The target is a DUF6894 domain-containing protein from Methylobacterium: MPRYFFDVHDGGPEFDDTGTELAGPDESYAKARSLLPDIAREEIPRNGDHRTFTVLVKDENGQPVYSATLTYAGIRLQR

The starting binder is an antibody Fv: VH: QVQLVQSGAEVKKPGASVKVSCKAFGYFANIDKIHWVRQAPGQGLEWVGWINPDNGGTNYAQKFQGRVTMTRDTSISTAYMELSRLRSDDTAVYYCARNLFYKKRPDIWGQGTMVTVSS VL: DIQMTQSPSSVSASVGDRVTIACRASESINNYLNWYQQRPGKAPQLLIYAASSLESGVPSRFSGSGSGTDFTLTINSLQPEDFATYYCQQGYTLRWTFGGGTKLEIK

The site on the target combines a largely acidic helical stretch, from Lys31 to Arg46, with strand residues Phe6 and Val8 and a loop from Glu14 to Thr18. Numbering is sequential along each chain and follows no antibody scheme. All structures and outcomes here are computed, not measured. Each trial is compared with the parent, the best design so far.

Q: What does heavy D32T do in CDR-H1?

A: Predicted affinity increases greatly, and this variant becomes the parent. The starting Fv cannot be placed reliably on the target, whereas this one can. Thr32 makes no lasting target contact, so the benefit may come from removing a negative charge near an acidic surface.

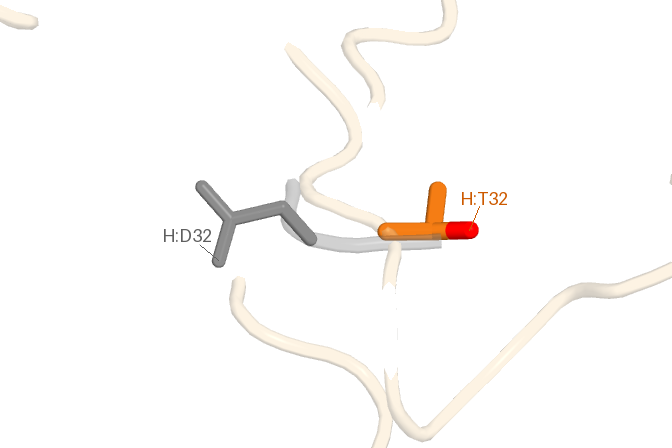
Heavy D32T, with the old binder laid onto the new pose, the old side chain gray and the new one orange; target residues, blue in close-ups, are too distant to be drawn. Each close-up shows one of several predicted models, with close polar atoms joined by dashes; the discussion ignores those that don't recur across predictions.

Q: How does heavy R98K/Y102F fare in CDR-H3?

A: It is a far poorer predicted binder, with no dependable pose. In the parent, heavy Arg98 forms a salt bridge with target Glu42, while heavy Tyr102 lies against target Val8, Ile39 and Glu43 and hydrogen-bonds to the last. Both substitutions look conservative, and either could be responsible.

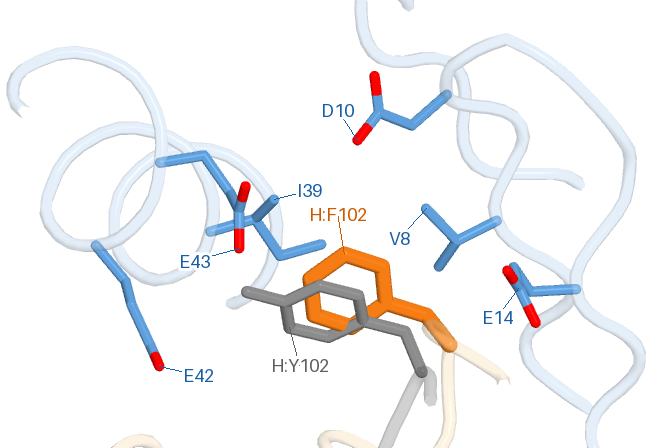
Heavy Y102F near target Val8, Ile39 and Glu43.

Q: What about heavy R98E/K104W?

A: The pair is predicted to be strongly deleterious, leaving the binding mode uncertain. Heavy Lys104 normally pairs with target Asp17 and hydrogen-bonds to the backbone of target Phe15. Removing both positive charges and putting an acid opposite target Glu42 probably suits this site poorly.

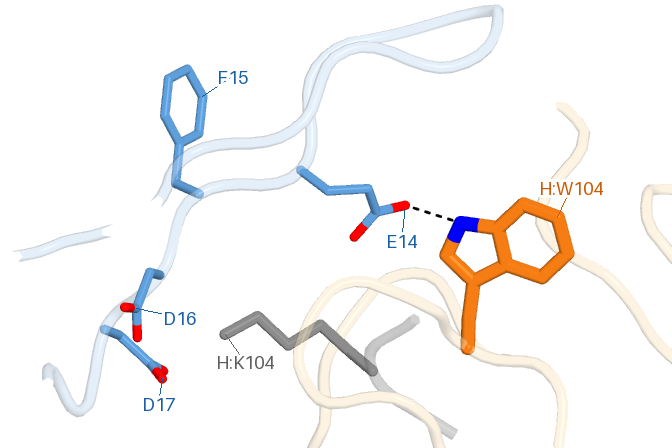
Heavy K104W beside target Glu14, Phe15, Asp16 and Asp17.

Q: What happens with heavy Y27I/L100T?

A: The modelled interface deteriorates sharply, and the pose shifts. Heavy Ile27 keeps the tyrosine's contact with target Asp38 but trades target Arg41 for Glu42. Heavy Thr100 loses the leucine's packing against that glutamate, and heavy Ile31 comes away from the helix.

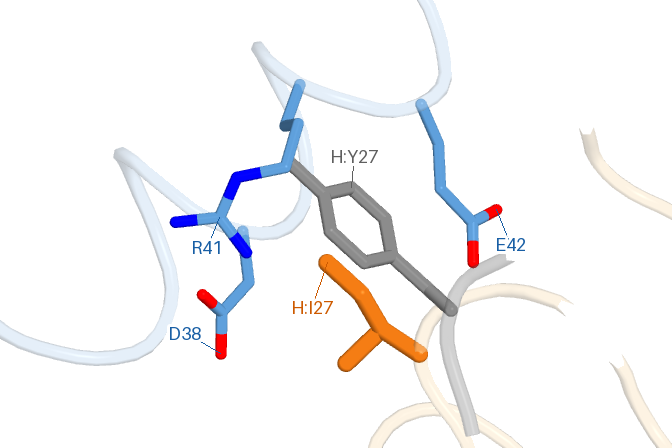
Heavy Y27I with target Asp38, Arg41 and Glu42.

Q: What is the effect of heavy Y102M alone?

A: The variant is predicted to bind far more weakly and has no reliable placement. Methionine is hydrophobic but lacks both ring and hydroxyl, which suggests that greasiness alone is not enough beside target Val8, Ile39 and Glu43.

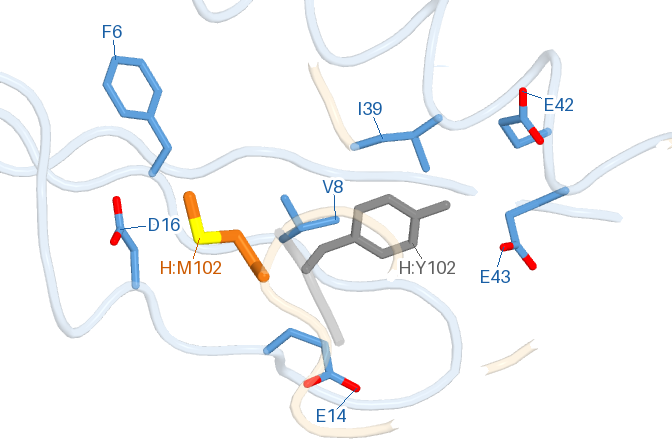
Heavy Y102M among target residues including Val8, Ile39 and Glu43.

Q: And heavy R98S alone?

A: Predicted affinity decreases steeply, again without a clear pose. Serine is short and uncharged, so it cannot replace the salt bridge to target Glu42. The arginine seems valuable despite sitting near the like charge of target Arg46.

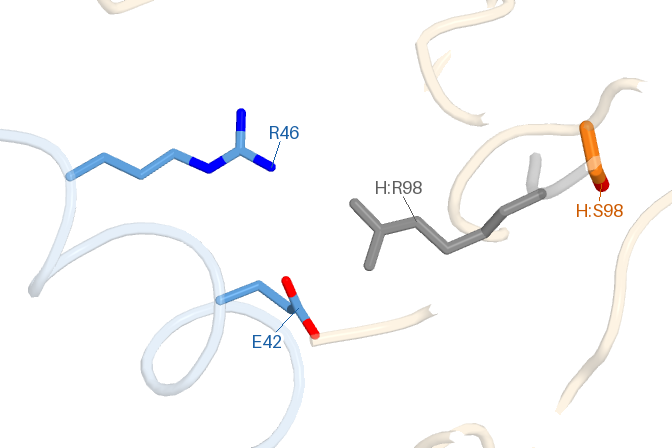
Heavy R98S with target Glu42 and Arg46.

Q: How does heavy F101Y/P106L compare?

A: It is a much better predicted binder and becomes the parent. Heavy Phe101 touches target Val8, Leu35 and Ile39. The tyrosine gives up Ile39, adds target Phe6 and Asp16, and hydrogen-bonds to the Phe6 backbone. Heavy Lys33 and Trp50 also reach target Thr18, although heavy Lys104 loses its salt bridge. Heavy position 106 has no persistent contact before or after, making the tyrosine the likelier cause, but replacing a proline could also reshape the loop.

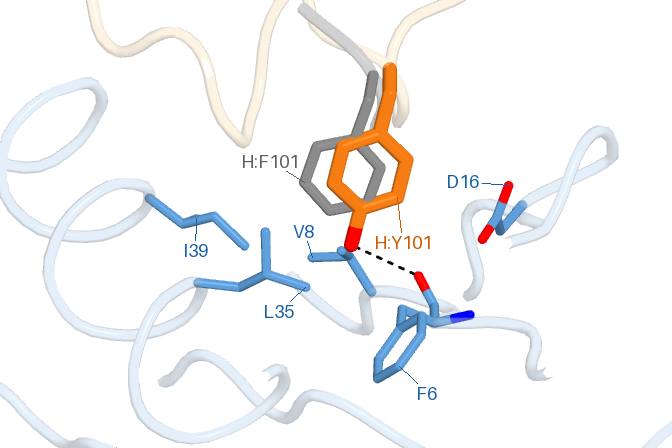
Heavy F101Y with target Phe6, Val8, Asp16, Leu35 and Ile39.

Q: What follows from heavy N30R/D107N?

A: The modelled interface deteriorates markedly. Heavy Asn30 rests on target Leu35 and hydrogen-bonds to target Asp38 and the Ser34 backbone. Arginine bonds to Ser34 and forms a salt bridge with Asp38, but no longer covers Leu35, and heavy Tyr101 and Tyr102 both lose packing. Heavy position 107 has no stable partner in either design. The new salt bridge apparently cannot offset the losses.

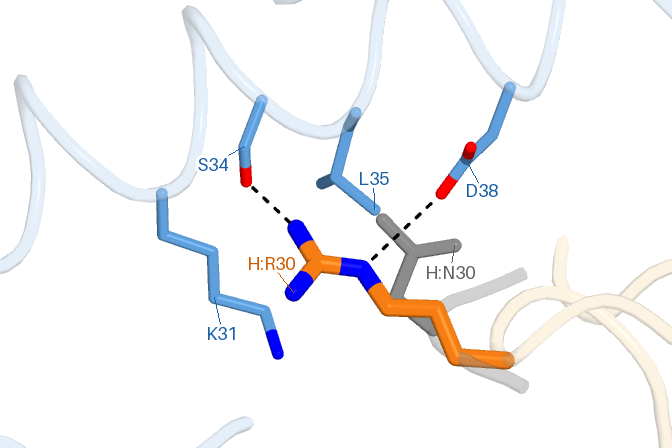
Heavy N30R with target Lys31, Ser34, Leu35 and Asp38.

Q: What does heavy N55L/K104F do?

A: It is predicted to be deleterious. Heavy Leu55 settles against target Thr20, which the asparagine only grazes. Heavy Phe104 leans on target Phe15 but loses the lysine's backbone hydrogen bond. Extra hydrophobic contact may be a poor exchange for a charged donor beside this acidic loop.

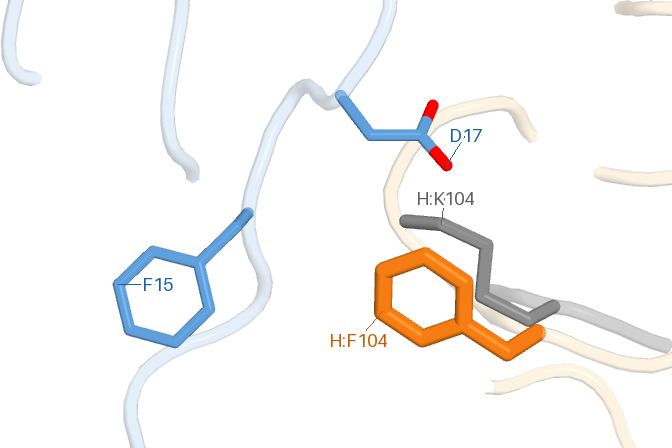
Heavy K104F with target Phe15 and Asp17.

Q: How about heavy P53M in CDR-H2?

A: It is predicted to be neutral, and the parent stays. Neither proline nor methionine consistently engages the target.

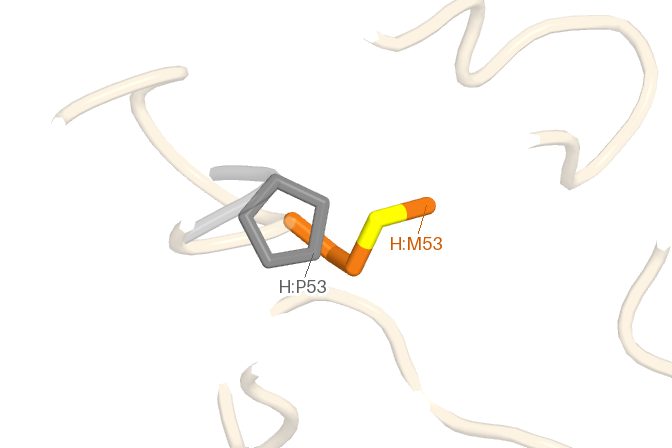
Heavy P53M, with no target residue close enough to draw.

Q: What comes of heavy K33L/Y102F?

A: Predicted affinity decreases. Heavy Leu33 loses the lysine's salt bridge to target Asp17 and hydrogen bond to target Thr18. Heavy Phe102 still covers target Val8 and Ile39 but lets go of Glu43. Both substitutions remove polar interactions, and their costs cannot be separated.

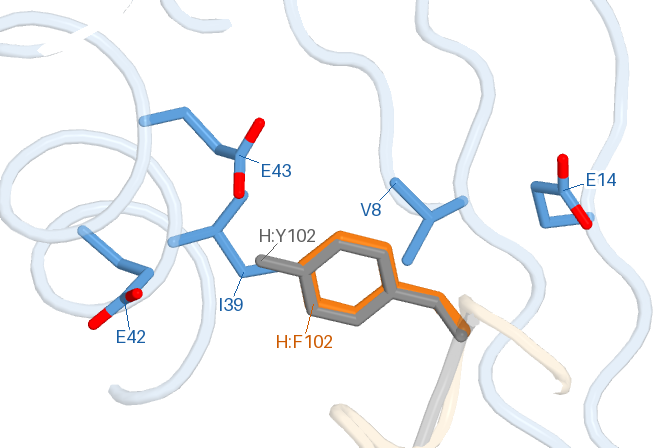
Heavy Y102F with target Val8, Glu14, Ile39, Glu42 and Glu43.

Q: Where does heavy F28S/Y101F land?

A: Predicted affinity is about unchanged, and the pair is not kept. Heavy Ser28 hydrogen-bonds to target Asp38 but lacks the phenylalanine's contact with target Arg41, while heavy Asn30 gains a bond to target Ser34. Heavy Phe101 loses target Asp16 and the bond to the target Phe6 backbone. The effects may cancel, or the hydroxyl may matter less than F101Y/P106L suggests.

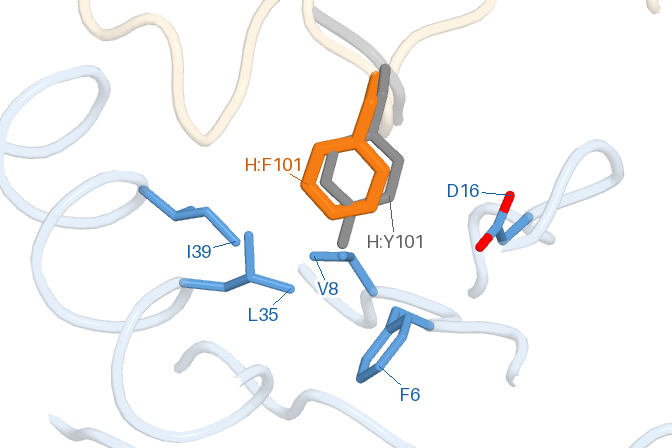
Heavy Y101F with target Phe6, Val8, Asp16, Leu35 and Ile39.

Q: What happens with heavy N30R/L100H?

A: The variant is predicted to bind much more weakly. This time heavy Arg30 finds no regular partner, forfeiting the asparagine's hydrogen bonds. Heavy His100 bonds to target Glu43 in place of the leucine's packing on Glu42, and heavy Ile31 loses target Ile39 and Glu42. The hold on the helix appears to loosen.

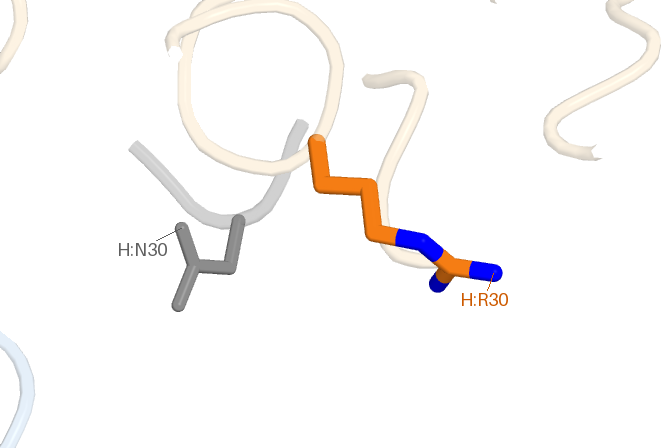
Heavy N30R, with the old binder laid onto the new pose and no target residue near enough to draw.

Q: How does heavy L100N/Y102I fare?

A: It is a far poorer predicted binder, with a shifted pose. Heavy Asn100 leaves target Glu42 to bond with Glu43, while heavy Ile102 picks up target Asp10 but loses Val8 and the tyrosine's hydrogen bond. Heavy Ile31 again sheds helix contacts, hinting that heavy Leu100 helps seat CDR-H1.

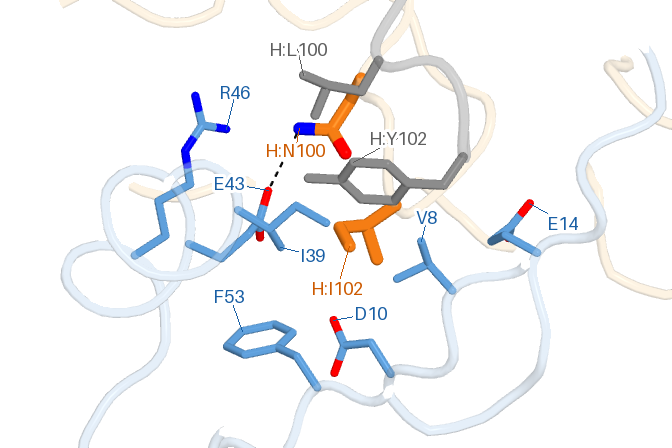
Heavy L100N/Y102I with target residues including Val8, Asp10, Ile39 and Glu43.

Q: What about heavy N30W/L100R?

A: It is predicted to be highly deleterious, and no trustworthy pose emerges. The larger side chains may not fit where heavy Asn30 and Leu100 meet the helix, but there are no reliable contacts to confirm this.

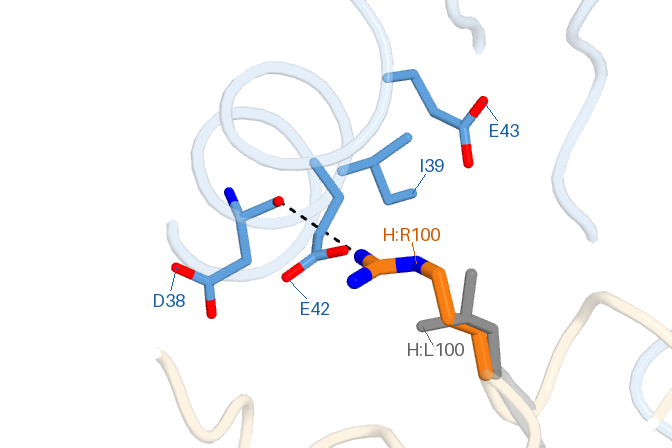
Heavy L100R with target Asp38, Ile39, Glu42 and Glu43.

Q: What does heavy F28I/R105Y do?

A: The modelled interface improves, and both substitutions are kept. Heavy Ile28 retains the phenylalanine's contacts with target Asp38 and Arg41 and adds Glu42. Heavy position 105 has no sustained contact as either residue. Nearby, heavy Tyr102 reaches target Glu14, and heavy Lys103 moves its salt bridge there from target Glu43, while heavy Tyr101 loses target Val8. Better helix packing, an adjusted CDR-H3, or both could explain the gain.

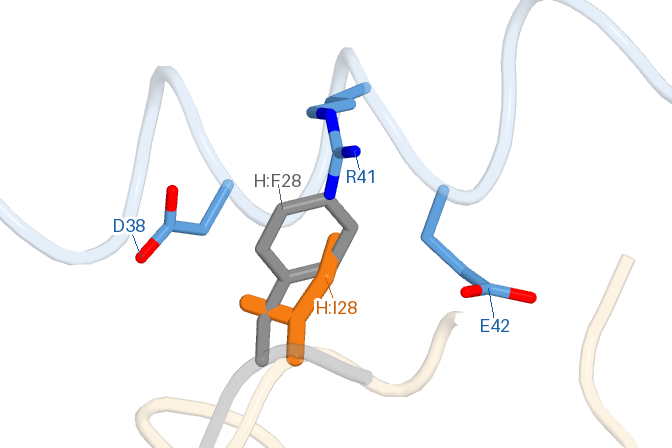
Heavy F28I with target Asp38, Arg41 and Glu42.

The best design overall carries heavy F28I/D32T/F101Y/R105Y/P106L and is a far better predicted binder than the start, with a confidently modelled interface: VH: QVQLVQSGAEVKKPGASVKVSCKAFGYIANITKIHWVRQAPGQGLEWVGWINPDNGGTNYAQKFQGRVTMTRDTSISTAYMELSRLRSDDTAVYYCARNLYYKKYLDIWGQGTMVTVSS VL: DIQMTQSPSSVSASVGDRVTIACRASESINNYLNWYQQRPGKAPQLLIYAASSLESGVPSRFSGSGSGTDFTLTINSLQPEDFATYYCQQGYTLRWTFGGGTKLEIK

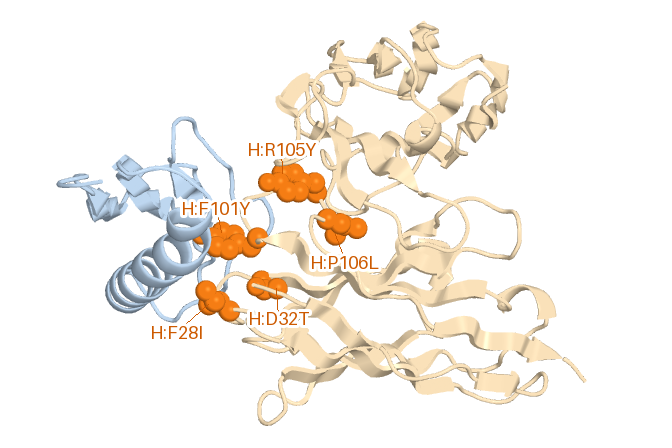
The final complex, with the target pale blue, the binder pale orange and side chains that differ from the start as orange spheres.

The predictions favor a binder that works mainly through CDR-H3 and CDR-H1. The clearest preferences are heavy Arg98, opposite target Glu42, and heavy Tyr102, which combines packing on target Val8 and Ile39 with a hydrogen bond to Glu43. An aromatic ring at heavy 101 covers target Phe6 and Leu35. Along the helix, the favored design uses aliphatic side chains at heavy 28, 31 and 100 and a compact hydrogen-bonding residue at heavy 30. Lysines at heavy 33, 103 and 104 meet the acidic loop. These assignments are less certain, resting on paired substitutions or contacts alone.

The predictions argue against aspartate at heavy 32, bulky residues at heavy 30, polar replacements for heavy Leu100, and hydrophobic replacements for heavy Lys33 or Lys104. They favor a surface that packs closely on the helix and answers the target's acids with positive charges and hydrogen bonds.